# Substitutions in a nanobody against Candida albicans histidine protein kinase 1

The target is the response regulatory domain of Candida albicans histidine protein kinase 1.

Target sequence: RILLAEDNLLNYKVCLKHLDKLGYKADHAKDGVVVLDKCKELLEKDEKYDVILMDIQMPRKDGITATRDLKTLFHTQKKESWLPVIVALTANVAGDDKKRCLEEGMFDFITKPILPDELRRILTKVG

Starting nanobody, numbered sequentially along the chain: DVQLQASGGGSVQAGGSLRLSCVASQNIFSLYAVGWYRQVPGSQRERVALIYRGHITYAGSVEGRFTISRDNAKNSIYLQMNNLKPEDSAVYYCRADLLNPYWGQGTQVTVSS

The two are predicted to dock like this:
């Protein structure tokens, strides 16, 4: 079960098509606040996302802050093992976004534009 | 409070092996992520290996040569480093992620050509 956090609708639709070709479906979150809300909704049903594809640059709550808040959420609920595998979606490798994601403890990252081969590689890693 | 104690560093010739250990003062079985990082003086710390909910990933520069493992009964993680290169010389830190990251004190690894 995949959650795709992407604020740009065109990027979302392209990524969704790539996921569909690989046999996956995904829910959508337009920002980090919606990410938290959707994870809370599933926790109330005793369910979880397995993977979050998390855009770092999002309005209201960016992907780094959302990751921290998710850790707090799942820790407070005593469901640390349910924390989704978080894969960052980063703009080009310019700047230090990659290092920030790794220091935050995210599992991995994908550089935009998101290519089908990179999605397959990451999703194969998480099983 | 979680306290991490890293050990096992030392000096070796290129091509040699070392095994690092990191012991936690508390049960780290339920932690989100545990891993090894390294830092060369004057550079930012880089991630070498991570166990994340049972999934393992490595930095590309060490894949195939380094192996991370966990022994929950001993509250420990390990880094087996094979075929060491001079570029692997650094201070190595273990890290455990709970609410806040916990870092071990570093252990020096020096690889001579």
């Amino acid at each position: 079960r995949i959650l795709l956090a992407e604020d740009n609708l065109l990027n979302y639709k392209v990524c969704l098509k790539h996921l569909d070709k690989l046999g996956y479906k995904a829910d959508h979150a337009k920002d980090g606040v919606v990410v938290l809300d959707k994870c809370k909704e599933l926790l109330e049903k005793d369910e979880k996302y397995d993977v979050i594809l998390m855009d770092i640059q999002m309005p209201r709550k960016d992907g780094i802050t959302a990751t921290r808040d998710l850790k707090t959420l799942f820790h407070t609920q005593k469901k640390e093992s349910w924390l989704p595998v978080i894969v960052a979606l980063t703009a080009n490798v310019a700047g230090d976004d990659k290092k920030r994601c790794l220091e935050e403890g995210m599992f991995d990252f994908i550089t935009k534009p998101i290519l089908p081969d990179e999605l397959r590689r990451i999703l194969t890693k998480v099983g | 409070d979680v306290q991490l104690q890293a050990s096992g560093g030392g000096s070796v010739q290129a091509g040699g092996s070392l095994r690092l250990s990191c012991v936690a003062s508390q049960n780290i079985f339920s932690l989100y992520a545990v891993g090894w990082y390294r830092q060369v003086p004057g550079s930012q710390r880089e991630r070498v290996a991570l166990i994340y909910r049972g999934h393992i990933t490595y930095a590309g520069s060490v894949e195939g040569r380094f192996t991370i493992s966990r022994d929950n009964a001993k509250n420990s993680i390990y880094l087996q480093m094979n075929n060491l290169k001079p570029e692997d010389s650094a201070v190595y830190y273990c890290r455990a992620d709970l609410l806040n990251p916990y870092w071990g004190q570093g252990t020096q690894v020096t690889v001579s050509s």

The structures, and every verdict on whether a substitution strengthens or weakens binding, come from computation rather than measurement.

## Mutant 1: Tyr32Trp and Tyr52Gly

The starting nanobody is our first template. Its Tyr32, in CDR1, rests against target Lys71, Glu80 and Leu83. Its Tyr52, in CDR2, covers target Pro84, Val85 and Phe107 and hydrogen-bonds to the Pro84 backbone.

The pair is predicted to be strongly deleterious. No reliable binding pose emerges. Glycine probably leaves a hydrophobic patch uncovered and tryptophan may be too bulky, but we cannot separate their effects.

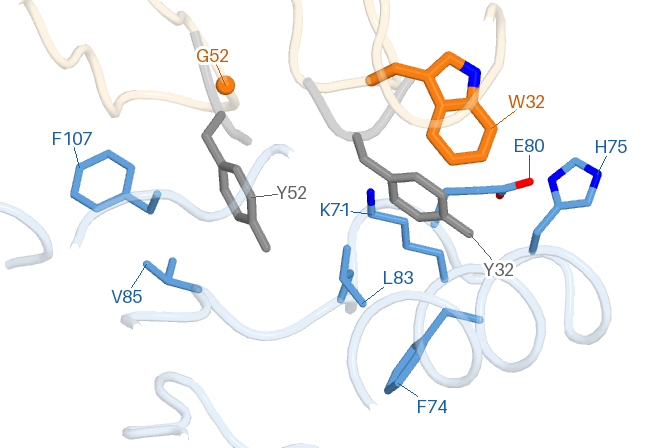
Tyr32Trp and Tyr52Gly laid onto the template's pose near target Lys71, Leu83 and Phe107, with old side chains gray, new ones orange and target residues blue. The close-ups each come from a single predicted structure, whose polar contacts are dashed; only those that persist from model to model count as bonds in the text.

## Mutant 2: His55Arg and Thr57Val

Both CDR2 residues lean on target Phe107. His55 also reaches target Val126, while Thr57 hydrogen-bonds to target Lys125.

This mutant is a poorer predicted binder. Its placement is uncertain, so we can only reason from chemistry: valine has no hydroxyl to offer the target lysine, and arginine adds positive charge nearby.

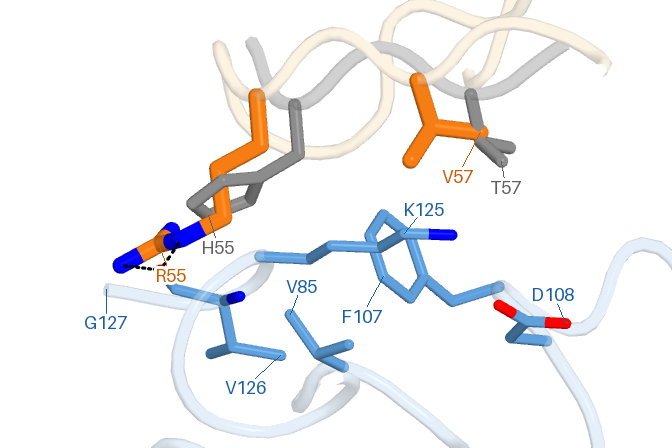
His55Arg and Thr57Val beside target Phe107, Lys125 and Val126.

## Mutant 3: Tyr52Phe and Ile56Thr

These substitutions remove the hydroxyl from Tyr52, which bonds to the target Pro84 backbone, and put a polar residue in place of Ile56, which only grazes target Phe107.

Together they are expected to help, and the mutant becomes the template. Phe52 gives up the hydrogen bond but adds target Leu83 to its contacts with Pro84, Val85 and Phe107. Thr56 stays peripheral, and binder Leu99 picks up target Lys71. A plain ring seems to suit this nonpolar patch, though neither substitution is tested alone.

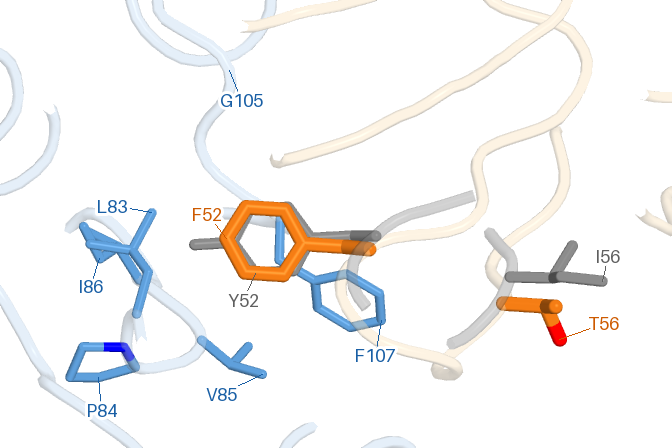
Tyr52Phe and Ile56Thr with target Leu83, Pro84, Val85 and Phe107.

## Mutant 4: Tyr32Met

In the new template, Tyr32 hydrogen-bonds to the backbone of target Lys71 and His75 and lies against Lys71, Glu80 and Leu83. Methionine replaces it with a flexible chain.

The mutant comes out far behind in the prediction. Met32 makes no lasting contact with the target. With only one substitution the loss belongs to this position, and I suspect methionine lacks the flat, rigid surface needed here.

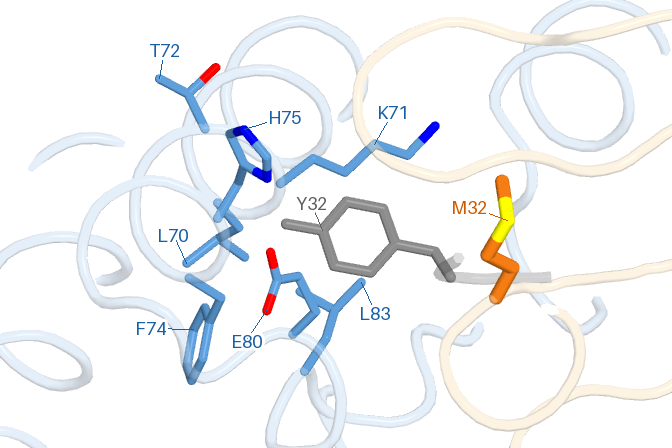
Tyr32Met near target Lys71, His75, Glu80 and Leu83.

## Mutant 5: His55Trp and Asp97Ser

His55 sits against target Val85, Phe107 and Val126, and Asp97, in CDR3, forms a salt bridge with target Lys71.

The combination is expected to hurt badly. The nanobody no longer settles into a convincing pose. Tryptophan may crowd the histidine's site and serine cannot form the salt bridge; either could contribute.

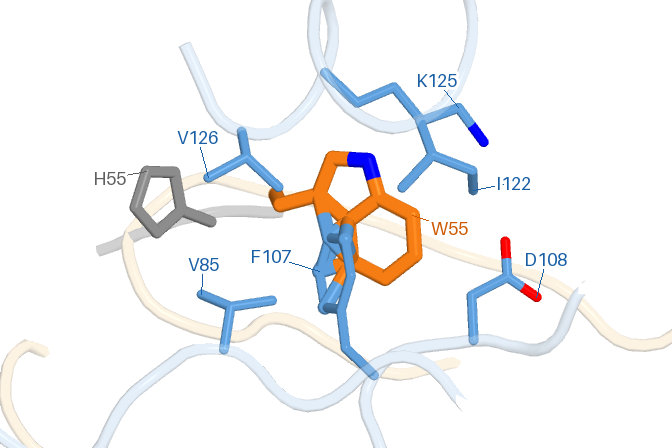
His55Trp among target Val85, Phe107 and Val126.

## Mutant 6: Tyr32Phe and Thr57Asn

Here Tyr32 loses its hydroxyl, and with it the bonds to the target Lys71 and His75 backbone. Thr57, which touches target Phe107 and bonds to Lys125, becomes an amide.

The result is a better predicted binder and our next template. Phe32 lies against target Lys71, His75, Glu80 and Leu83. Asn57 hydrogen-bonds to target Asp108, Lys125 and the Phe107 backbone, a richer network that plausibly contributes to the gain. The salt bridge from binder Asp97 to target Lys71 disappears, so it seems dispensable.

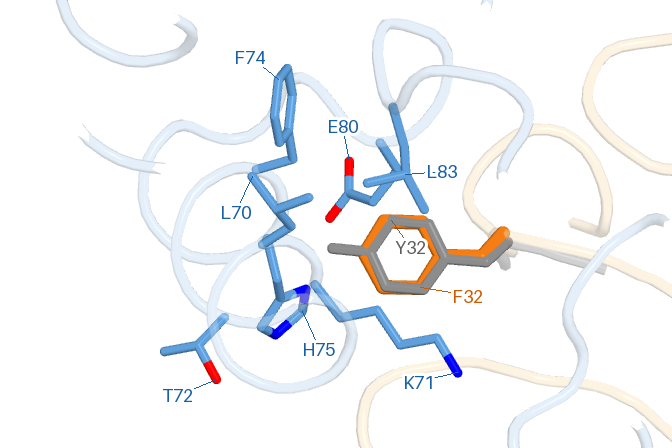
Tyr32Phe against target Lys71, His75, Glu80 and Leu83.

## Mutant 7: Arg53His and Asn57Ala

Arg53, in CDR2, forms a salt bridge with target Asp50, bonds to the Asp50 and Ser81 backbone and touches Leu83, although it lies near the like charge of Lys48. Asn57 holds the network just described.

These substitutions are predicted to be deleterious. His53 reaches only target Ser81 and the Leu83 backbone, and Ala57 retains just a contact with target Phe107. A new salt bridge from binder Arg95 to target Glu103 apparently cannot offset the lost polar contacts.

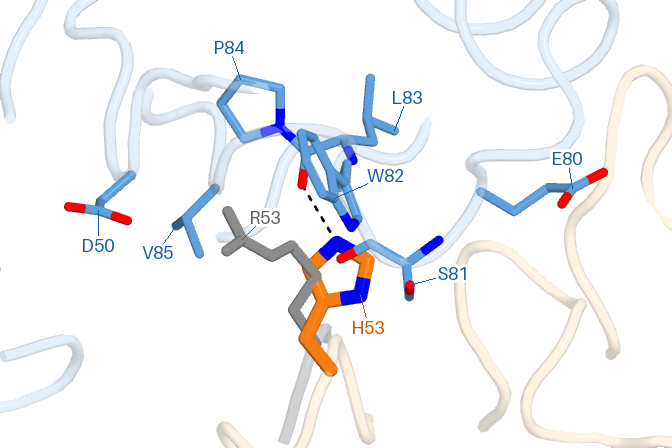
Arg53His near target Asp50, Ser81 and Leu83.

## Mutant 8: Asn57Val

This time only Asn57 changes, exchanging the amide that bonds to target Phe107, Asp108 and Lys125 for a branched hydrocarbon.

Valine is expected to hurt. It still touches target Phe107 and Lys125 but makes none of the hydrogen bonds, which suggests that filling the space is not enough.

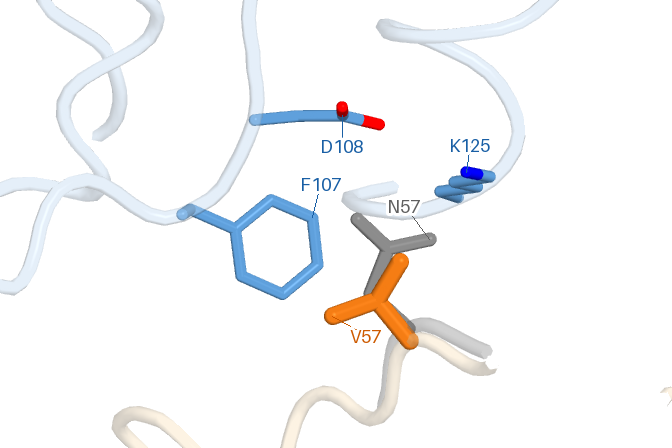
Asn57Val beside target Phe107, Asp108 and Lys125.

## Mutant 9: Arg53Tyr and Asn57Arg

Arg53, the partner of target Asp50, becomes aromatic, while Asn57, between target Asp108 and Lys125, becomes long and positively charged.

In the prediction this mutant falls far behind, and it has no dependable pose. Tyrosine cannot keep the salt bridge, and arginine may be too long for the asparagine's site or be repelled by target Lys125.

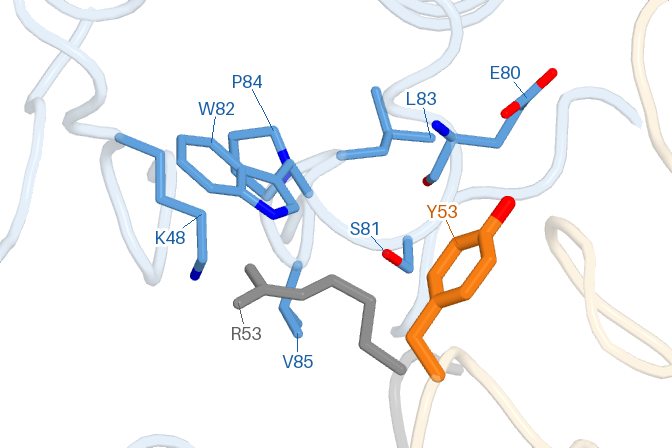
Arg53Tyr near target Lys48, Ser81 and Leu83.

## Mutant 10: Leu50His and Arg53Tyr

Leu50, in CDR2, lies against target Phe107. Histidine takes its place, and tyrosine again replaces the arginine that pairs with target Asp50.

This is a much poorer predicted binder. His50 only brushes target Gly105, Met106 and Phe107, while Tyr53 rests on target Glu80 and Ser81 with no link to Asp50. Losing a hydrophobic contact and a salt bridge together probably accounts for the drop.

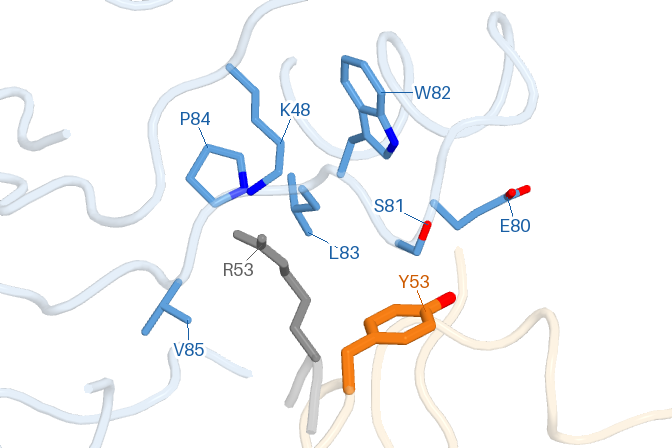
Arg53Tyr with target Glu80, Ser81 and Leu83.

## Mutant 11: Phe52Thr and Asp97Ser

Phe52 covers target Leu83, Pro84, Val85 and Phe107, whereas Asp97 now makes only a glancing contact with target Gly105.

The prediction is strongly deleterious, and the model cannot place the nanobody with confidence. Threonine, like glycine earlier, is probably too small for this patch. However, both Asp97Ser mutants fare badly, so the aspartate may matter in a way its contacts do not show.

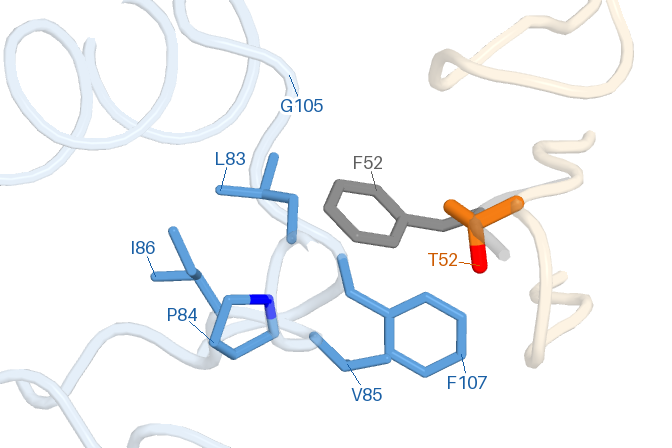
Phe52Thr laid onto the template's pose, near target Leu83, Pro84, Val85 and Phe107.

## Mutant 12: Ser30Arg and Phe32Leu

In CDR1, Ser30 just reaches target Glu80, and Phe32 lies against target Lys71, His75, Glu80 and Leu83.

The mutant comes out behind in the prediction. Neither new side chain holds a stable contact, so Arg30 finds no salt bridge with the target glutamate. Leucine echoes methionine, hinting that position 32 needs a ring as well as hydrophobicity.

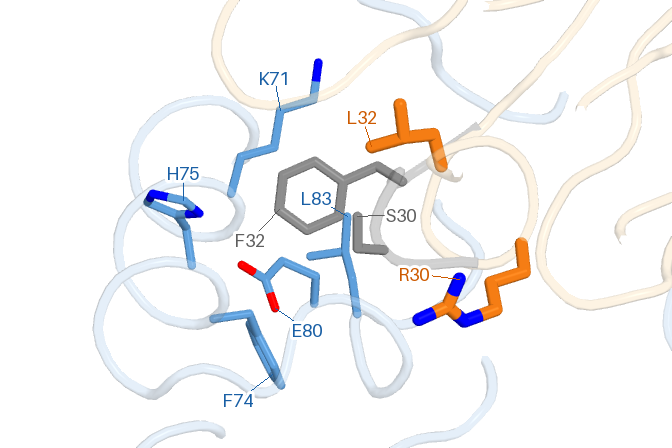
Ser30Arg and Phe32Leu near target Lys71, His75 and Glu80.

## Mutant 13: Ile28Leu

Ile28, in CDR1, has no consistent contact with the target, and leucine merely moves its branch point.

The substitution is predicted to be beneficial and joins the template. Leu28 also stays clear of the target, although binder Arg53 gains a contact with target Val85. The contacts do not really explain the gain; a shift in loop conformation is one possibility.

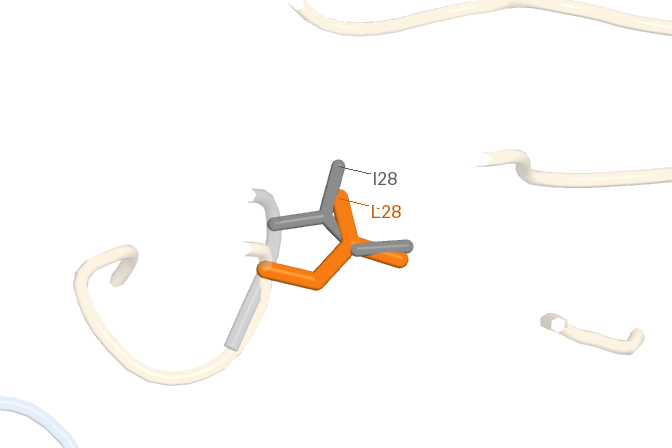
Ile28Leu, with no target residue close enough to be drawn.

## Mutant 14: Asn57Leu

Leucine is close in size to Asn57, which still bonds to target Asp108, Lys125 and the Phe107 backbone.

The exchange is expected to hurt considerably. Like valine, Leu57 touches target Phe107 and Lys125 without hydrogen bonding. Binder Arg53 also loses its contacts with target Lys48, Tyr49 and Val85, so the amide may help position the whole CDR2 loop.

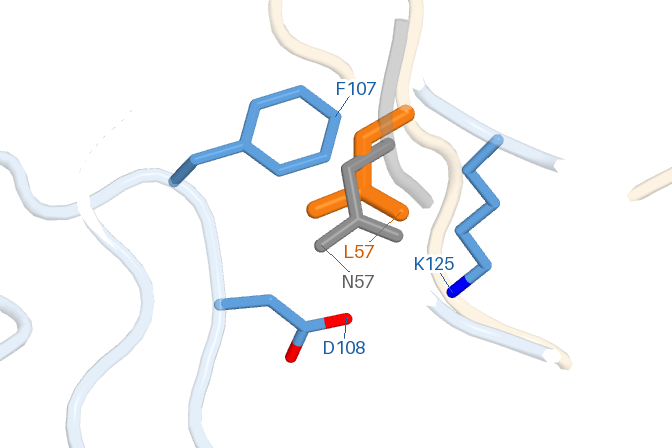
Asn57Leu beside target Phe107, Asp108 and Lys125.

## Mutant 15: Ser30Ile and Arg53Lys

Ser30 skims target Glu80. Arg53 now lies along target Lys48, Ser81, Trp82, Pro84 and Val85, bonds to the Tyr49 and Ser81 backbone, and pairs with Asp50.

The mutant is a poorer predicted binder. Ile30 remains marginal. Lys53 contacts target Ser81 and Leu83 and stays near the like charge of Lys48, but misses Asp50. Binder Phe32 also loses a contact with target Phe74. Charge alone seems unable to replace arginine's reach and multiple hydrogen-bond donors.

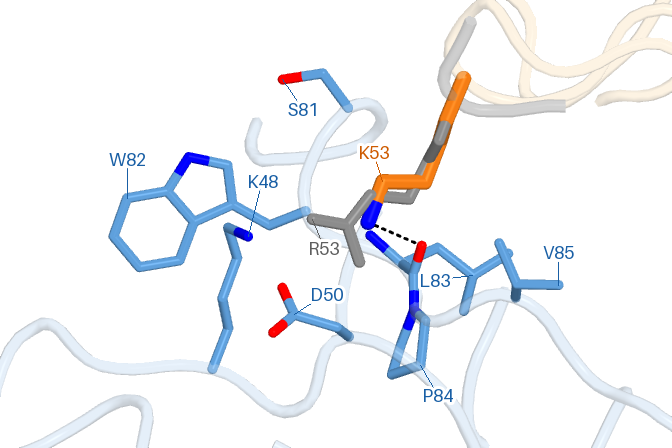
Arg53Lys near target Lys48, Asp50, Ser81 and Leu83.

## Mutant 16: Phe32Tyr and Asn57Thr

Both positions return to their starting residues. In the template, Phe32 contacts target Lys71, Phe74, His75, Glu80 and Leu83, and Asn57 bonds to target Phe107, Asp108 and Lys125.

The reversion is predicted to be strongly deleterious. Tyr32 regains its bonds to the target Lys71 and His75 backbone, but Thr57 bonds only to target Lys125. Binder Arg53 gains target Leu83 while losing Tyr49, Val85 and the Asp50 salt bridge. This supports the pair from mutant 6 without isolating either member.

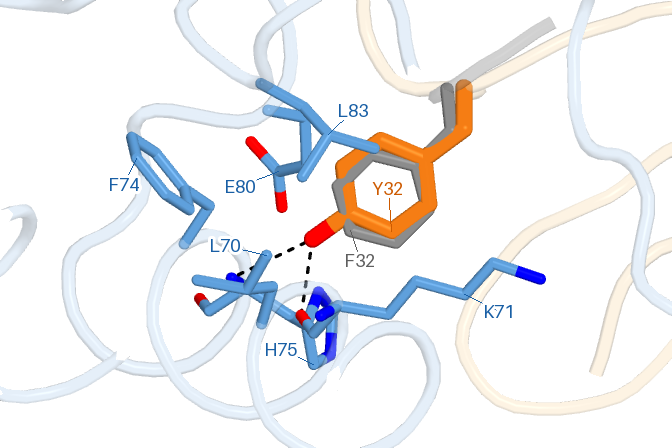
Phe32Tyr against target Lys71, Phe74, His75 and Leu83.

## What this target wants from a binder

The best design is mutant 13, which carries Ile28Leu, Tyr32Phe, Tyr52Phe, Ile56Thr and Thr57Asn. It comes out far ahead of the starting nanobody in the prediction, with moderate confidence in the modelled interface.

Final sequence: DVQLQASGGGSVQAGGSLRLSCVASQNLFSLFAVGWYRQVPGSQRERVALIFRGHTNYAGSVEGRFTISRDNAKNSIYLQMNNLKPEDSAVYYCRADLLNPYWGQGTQVTVSS

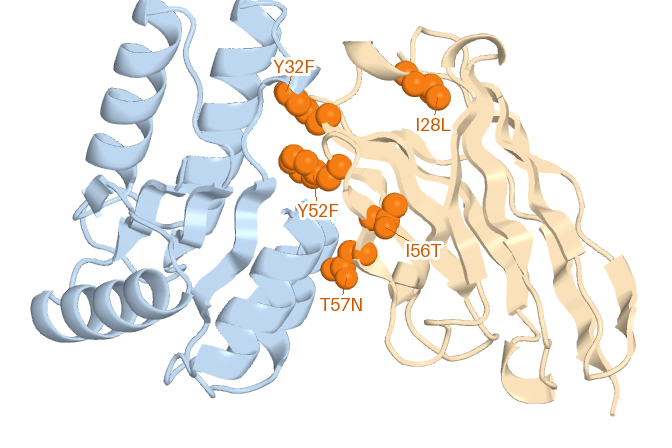
The whole final complex, with the target pale blue, the binder pale orange and the side chains that differ from the start as orange spheres.

The predictions favor phenylalanine at two binder positions: 32, against the target's helical surface around Lys71, Phe74 and His75, and 52, over target Leu83, Pro84, Val85 and Phe107. They also favor two polar anchors: Arg53, reaching target Asp50 and nearby backbone, and Asn57, linking target Asp108, Lys125 and the Phe107 backbone. Binder Leu50 and His55 flank target Phe107 and seem worth keeping, though each changes only alongside another residue. Leucine is preferred to isoleucine at 28 for unclear reasons.

Other binder contacts are never varied: framework Gln44 with target Lys99, framework Arg47 with the target Met106 and Phe107 backbone, CDR3 Arg95 with the target Glu103 backbone, and CDR3 Leu98 and Leu99 around target His75.

The predictions most directly discourage methionine at binder position 32 and hydrophobic replacements for Asn57. Paired substitutions also argue against leucine at 32, small residues at 52, serine at 97, and histidine, tyrosine or lysine in place of Arg53.